The starting design is a 66-residue minibinder whose two helices and connecting loop sit against a helix and neighboring strands of the target, a putative thioesterase domain-containing protein from an endosymbiont of Galathealinum brachiosum.

Target sequence: MLSAHELQQVLHNEIPLTQTIGIQVTECSPQRIELTAPLEPNINHKCTAFGGSLYSVAVLCGWSYVYQQMKLNQLTGHIVIQSSEVNYLQPVDGDIRAICEAENSPELKRFSKIYRRKGRARIHLQVKILFNNRVAVDFNGQYVVHC

Starting binder: MTPREILEKAYDQFEDEYEAYFYDGEGGKDISNPDNWPEKNPEVRKKMEQFVAIFDAMEAAIKALQ

Predicted starting complex, target first:
Amino acid sequence: MLSAHELQQVLHNEIPLTQTIGIQVTECSPQRIELTAPLEPNINHKCTAFGGSLYSVAVLCGWSYVYQQMKLNQLTGHIVIQSSEVNYLQPVDGDIRAICEAENSPELKRFSKIYRRKGRARIHLQVKILFNNRVAVDFNGQYVVHC
Amino acid sequence: MTPREILEKAYDQFEDEYEAYFYDGEGGKDISNPDNWPEKNPEVRKKMEQFVAIFDAMEAAIKALQ
Repeated sequence: MLSAHELQQVLHNEIPLTQTIGIQVTECSPQRIELTAPLEPNINHKCTAFGGSLYSVAVLCGWSYVYQQMKLNQLTGHIVIQSSEVNYLQPVDGDIRAICEAENSPELKRFSKIYRRKGRARIHLQVKILFNNRVAVDFNGQYVVHC
Repeated sequence: MTPREILEKAYDQFEDEYEAYFYDGEGGKDISNPDNWPEKNPEVRKKMEQFVAIFDAMEAAIKALQ
């Protein structure tokens, strides 16, 4: 099983921008990925989190979820975001905290089986950025894995 | 073709139907549309569960032939 520390090293080694954003992996379990990032390097002119950084943390949270699912199924491949929708619901004037959760999803089971048979599969994931116990960003992404 | 080979080919074709239904925009029901997200649309979730049940049945039948 992939640890939070191992996943964090993967992110920082494979996607160097994550070091500049300051991404930390605070949870990595089969059901849940949590990423955090500090506010300071990600501020805008109003001293709240820059929308581009919010998007980056959200999309990488979903990417990390797919990566972990791939590792759990002993699969390798290239993970890319194919399409997404994001809604910025309130400002974030503190540390960024993104969560991707999925229960035992029929989509996840088909995703792994299709990928193993055809070398390409798609999956939809939701990511939420929380601030003051409310959803500040609602992110939805369709990811593709290919050989 | 053996009966097993026939079922395996049908399985491959059913995988293509699953992909077309949920990801390739056929019939306007694919899940790139937020209205069709399984978390928000119980009919889409139920449909996906029906596909999975059929996959499971086909897998069991293929296994029983060997």

The binder's first helix presents acidic side chains to target R110, R117, K118 and R122. Its loop lies over target strand residues H124, Q126 and N140, and its second helix runs past target P106, E107, R110 and K113. All structures, and the effect of each substitution on binding, come from computational prediction rather than measurement. Each trial modifies the best design so far, called the parent, and is compared with it.

Trial 1 makes D56E in the second helix, where the aspartate only grazes target K113. Predicted affinity is essentially unchanged, and the parent stays. The longer glutamate finds no stable partner.

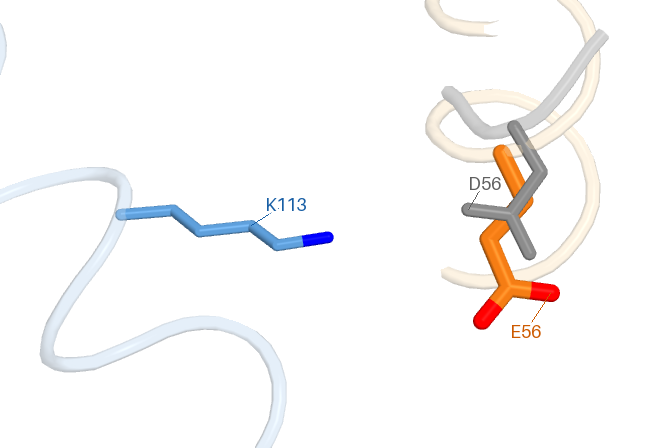
D56E beside target K113, with the old side chain gray, the new one orange and target residues blue. Only one of the repeated predictions is pictured each time, with dashes for its possible hydrogen bonds; a bond that most other predictions lack is treated as absent in the text.

Trial 2 tests I31L at a loop position resting against target H124. The substitution is expected to make little difference and is dropped. Leucine keeps that contact, suggesting that either aliphatic shape fits.

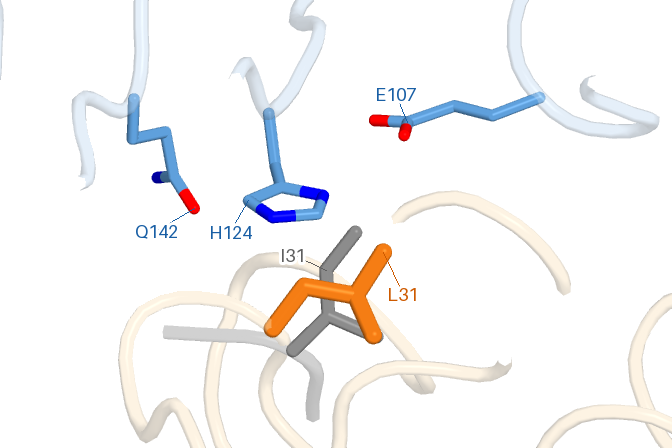
I31L with target E107, H124 and Q142.

In trial 3, V52N replaces a second-helix valine lying against target P106 and R110. Predicted affinity increases, and the variant becomes the parent. Asparagine hydrogen-bonds to R110 and the P106 backbone, probably satisfying polar groups that valine could only cover.

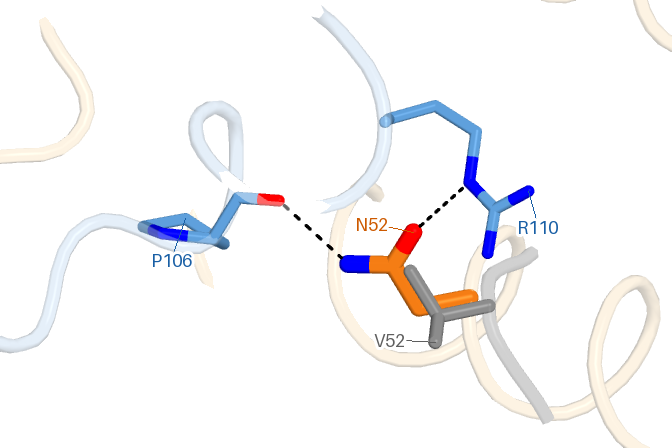
V52N with target P106 and R110.

Trial 4 introduces M48D where the second-helix methionine contacts target P106 and E107. Predicted affinity decreases sharply, so methionine stays. No reliable binding pose emerges; aspartate plausibly sacrifices nonpolar packing while bringing a negative charge close to E107.

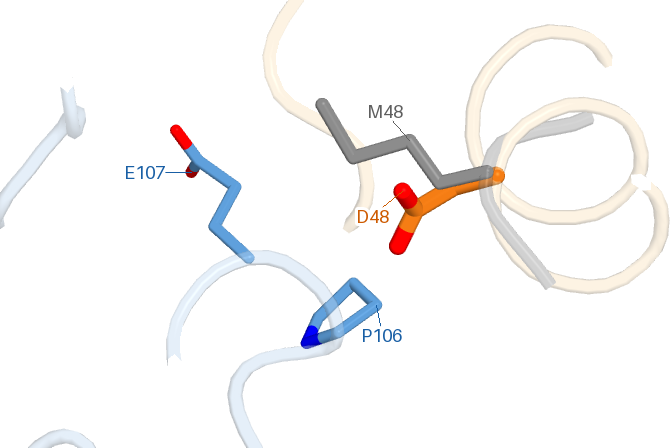
M48D overlaid on the parent's pose, with target P106 and E107.

Trial 5, F55E, changes a second-helix phenylalanine that leans on target R110. This is expected to hurt and is not kept. Glutamate forms a salt bridge with R110, but binder Y11 and E59 lose their polar links to that arginine, so the added acid may simply compete with existing partners.

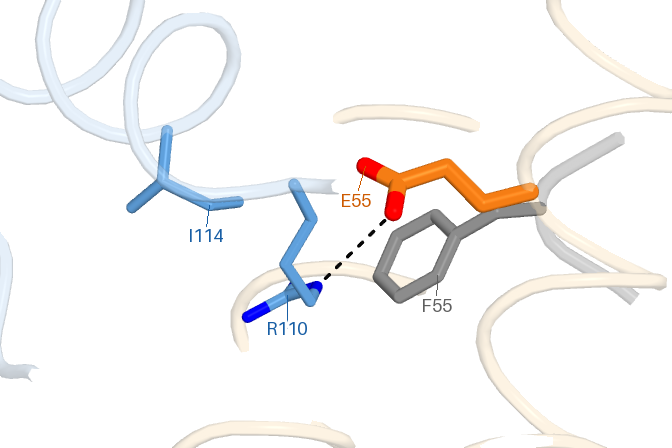
F55E with target R110 and I114.

Trial 6 places E39Q in the loop, where glutamate hydrogen-bonds to target H124. The substitution is expected to help and is carried forward. Glutamine rests against H124 and hydrogen-bonds to target N140. Its neutral amide, which can both donate and accept hydrogen bonds, may suit these strands better than a carboxylate.

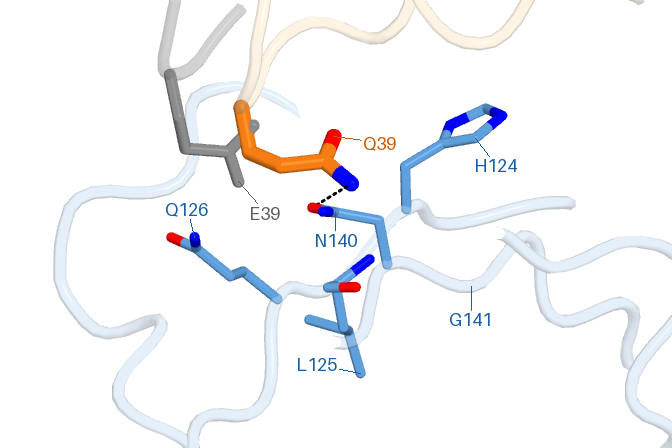
E39Q with target H124, L125, Q126, N140 and G141.

In trial 7, Y18E replaces a first-helix tyrosine covering target R110 and I114. Predicted affinity holds about level, and the parent is retained. A new salt bridge with R110 perhaps offsets the lost aromatic packing.

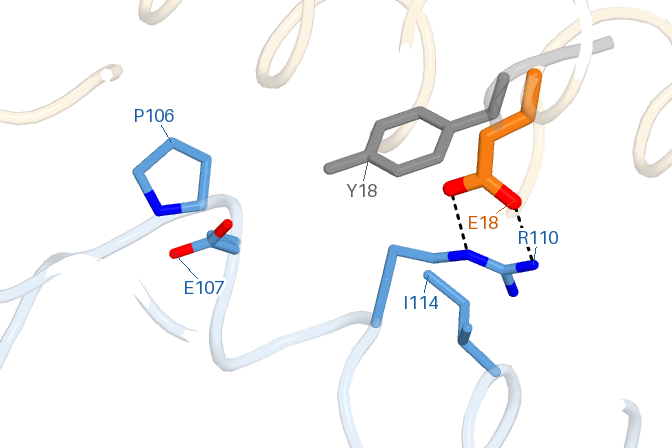
Y18E with target P106, E107, R110 and I114.

Trial 8 tests M48I at the methionine spanning target P106 and E107. A large decrease in predicted affinity follows, and the variant is discarded. Isoleucine touches only P106, and binder Y23 loses hydrogen bonds to target E107 and R122. Hydrophobicity alone seems insufficient here; methionine's reach and flexibility probably matter too.

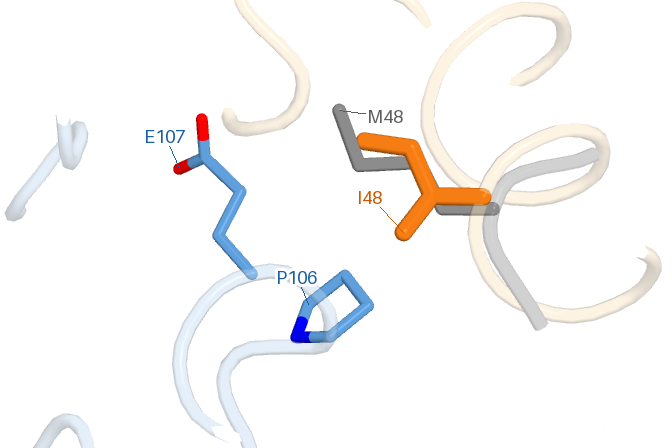
M48I with target P106 and E107.

Trial 9, E59R, reverses the charge of a second-helix glutamate paired with target R110 and K113. It is expected to hurt greatly, so glutamate stays. The complex cannot be modelled with confidence, but repulsion between the new arginine and those basic residues is a likely cause.

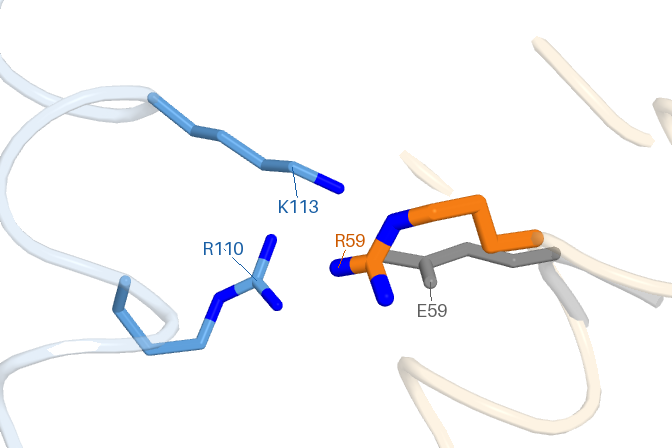
E59R overlaid on the parent's pose, with target R110 and K113.

Trial 10 combines Y11W/K40N/D56Q. In the parent, Y11 hydrogen-bonds to target R110 and K113, K40 pairs with target E85 and touches target N140, and D56 pairs with target K109. Predicted affinity decreases steeply, and the set is dropped. The variant has no dependable pose. Losing the hydroxyl and the charges could weaken all these links, but no single substitution can be blamed.

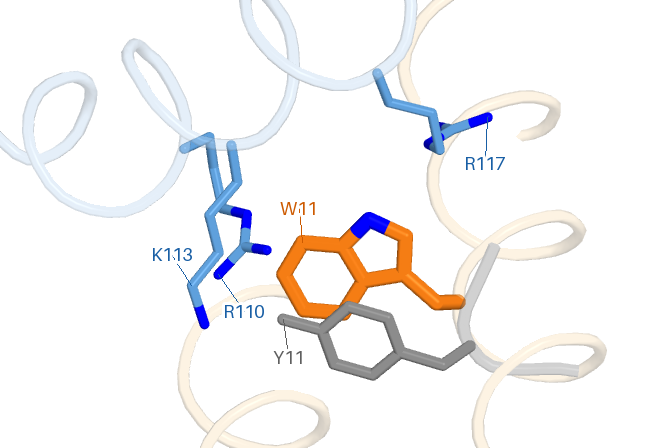
Y11W overlaid on the parent's pose, with target R110, K113 and R117.

Trial 11 makes D12E/N52D/E59V. Binder D12 meets target R117 through packing and a backbone hydrogen bond, N52 bonds to the target P106 backbone, and E59 bridges target R110 and K113. Together the substitutions are expected to hurt substantially, and none is kept. D52 gains a salt bridge with target K109 but lacks the backbone bond, E12 scarcely reaches R117, and V59 has no lasting contact. The loss of E59 may contribute, consistent with trial 9, although it is not isolated here.

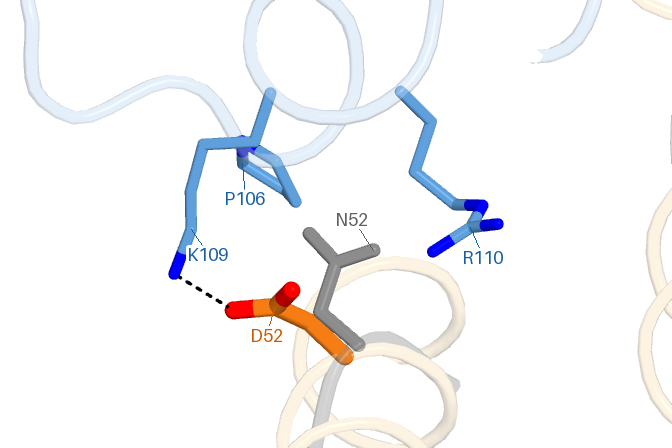
N52D with target P106, K109 and R110.

In trial 12, E15R replaces a first-helix glutamate that forms salt bridges with target R110 and R117. Predicted affinity decreases markedly, leaving the parent in place. The new arginine lies against R117, presumably turning attraction into repulsion, and neighboring binder D12 and D16 also lose polar links to that residue.

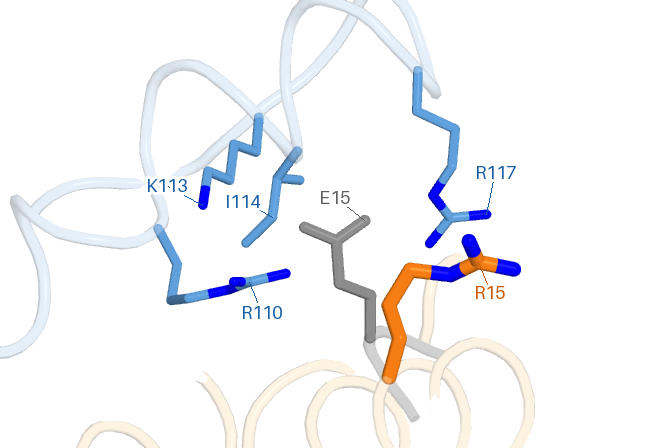
E15R with target R110, K113, I114 and R117.

Trial 13 alters the loop with W37R/Q39F. The tryptophan covers target S83, S84, H124 and N140 through Q142, while the glutamine touches H124 and hydrogen-bonds to N140. The pair is expected to hurt and is set aside. R37 pairs with target E85 and retains H124, and F39 rests on target Q126 and N140. Reduced packing at position 37 or the missing hydrogen bond at 39 could be responsible.

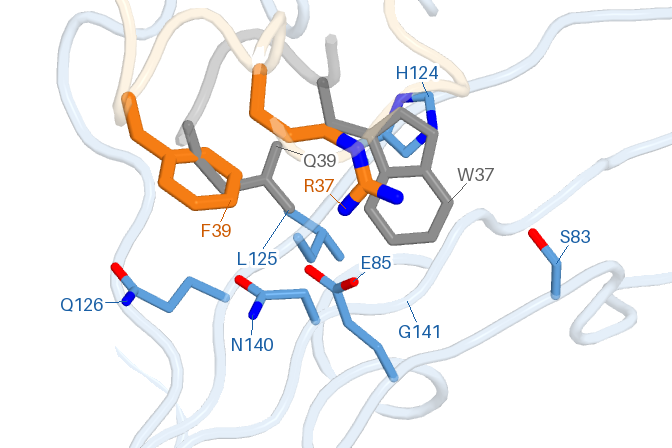
W37R/Q39F with target residues including E85, H124, Q126 and N140.

Trial 14 introduces K40V/M48R, replacing the lysine that contacts target E85 and N140 and the methionine over target P106 and E107. Predicted affinity decreases, and the parent stands. The binder shifts, V40 makes no persistent contact, and R48 forms a salt bridge with E107 but leaves P106. The new charge pair apparently does not make up for the combined losses.

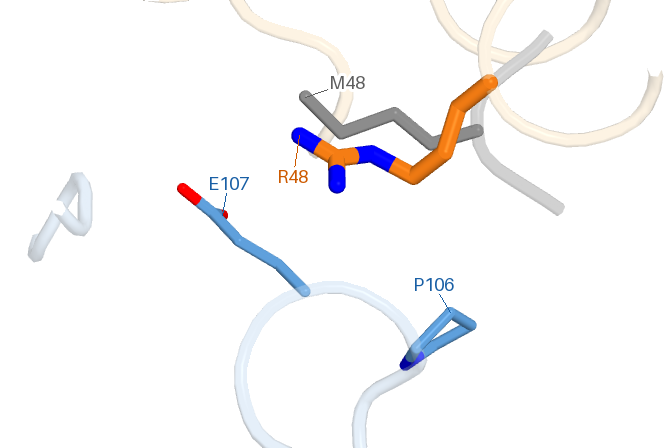
M48R with target P106 and E107.

Trial 15 tests R45Y in the second helix, where arginine hydrogen-bonds to the target N104 backbone and lies against target P106. Little changes in predicted affinity, so arginine stays. Tyrosine reproduces these interactions, suggesting that positive charge is not essential here.

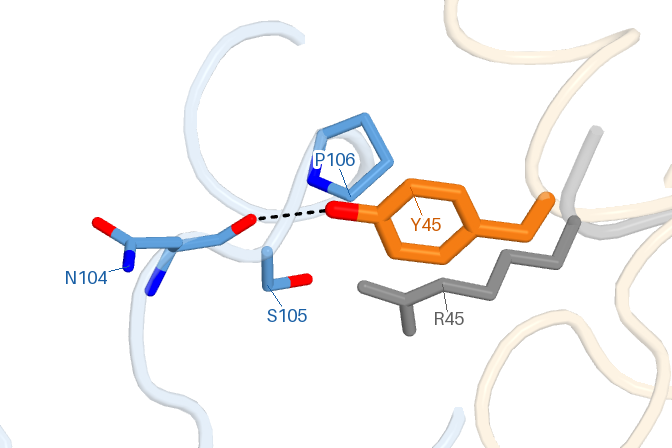
R45Y with target N104, S105 and P106.

Trial 16 makes E17T/D56E. Binder E17, in the first helix, has no regular target partner, while D56 pairs with target K109. Predicted affinity increases, and both substitutions enter the parent. T17 remains out of contact and E56 keeps the salt bridge, so the contacts do not explain the gain. D56E alone is neutral in trial 1, but in a different parent, which leaves the credit unassigned.

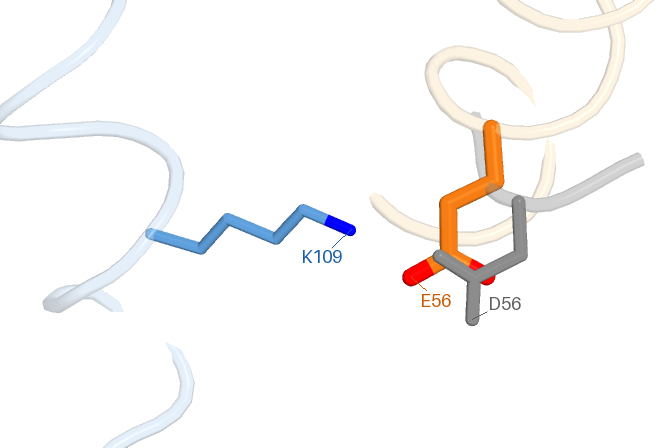
D56E with target K109.

Trial 17 combines E19D/W37F/Q39Y. Binder E19 touches target I114 and pairs with target R122, W37 covers the patch around target H124 and N140, and Q39 contacts those same residues. The combination is expected to help and is adopted. D19 keeps the salt bridge, and the smaller F37 still meets H124 and N140. Y39 extends along target H124, L125 and Q126, hydrogen-bonding to N140 and the L125 backbone. A ring bearing a hydroxyl may suit this surface by offering both packing and polar bonds, though its contribution is not tested separately.

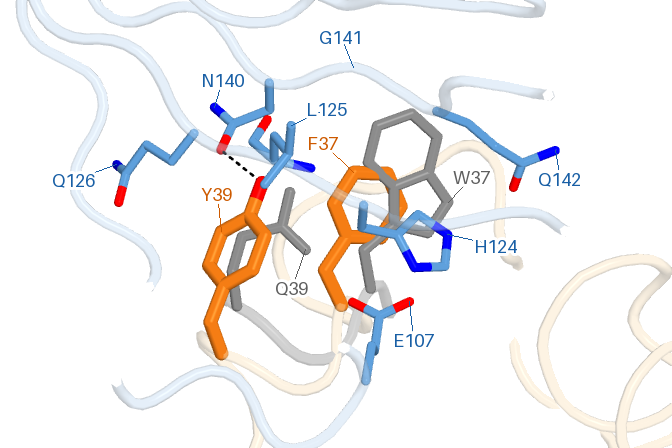
W37F/Q39Y with target residues including H124, L125, Q126 and N140.

The best design overall is this variant, E17T/E19D/W37F/E39Y/V52N/D56E relative to the start. Its predicted affinity is far higher than the starting design's, and its interface is modelled with confidence.

Final binder: MTPREILEKAYDQFEDTYDAYFYDGEGGKDISNPDNFPYKNPEVRKKMEQFNAIFEAMEAAIKALQ

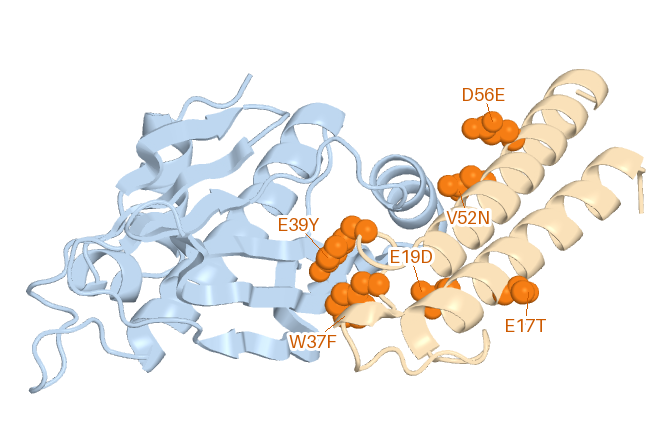
The final complex, with the target pale blue, the binder pale orange and side chains that differ from the start as orange spheres.

Against this target, the predictions favor acids facing the basic surface, most clearly binder E15 near target R117 and K118, and binder E59 near target R110 and K113. Arginine at either position is expected to hurt greatly. Binder D12, D16, D19, D24 and E56 extend this network, and Y11 and Y23 add hydrogen bonds and packing. Further acids around target R110 bring no predicted gain: glutamate is neutral at binder position 18 and inferior to phenylalanine at 55.

Near target P106, the predictions favor asparagine at binder position 52, where it can reach the target backbone, and a long, flexible methionine at 48 rather than aspartate or branched isoleucine. Over the target strands around H124 and N140, they favor an uncharged hydrogen-bonding side chain at binder position 39, glutamine or tyrosine, alongside an aromatic residue at 37, although the evidence for tyrosine and for position 37 comes only from combined substitutions. Trading established packing for a new salt bridge is best avoided, since no variant that does so increases predicted affinity.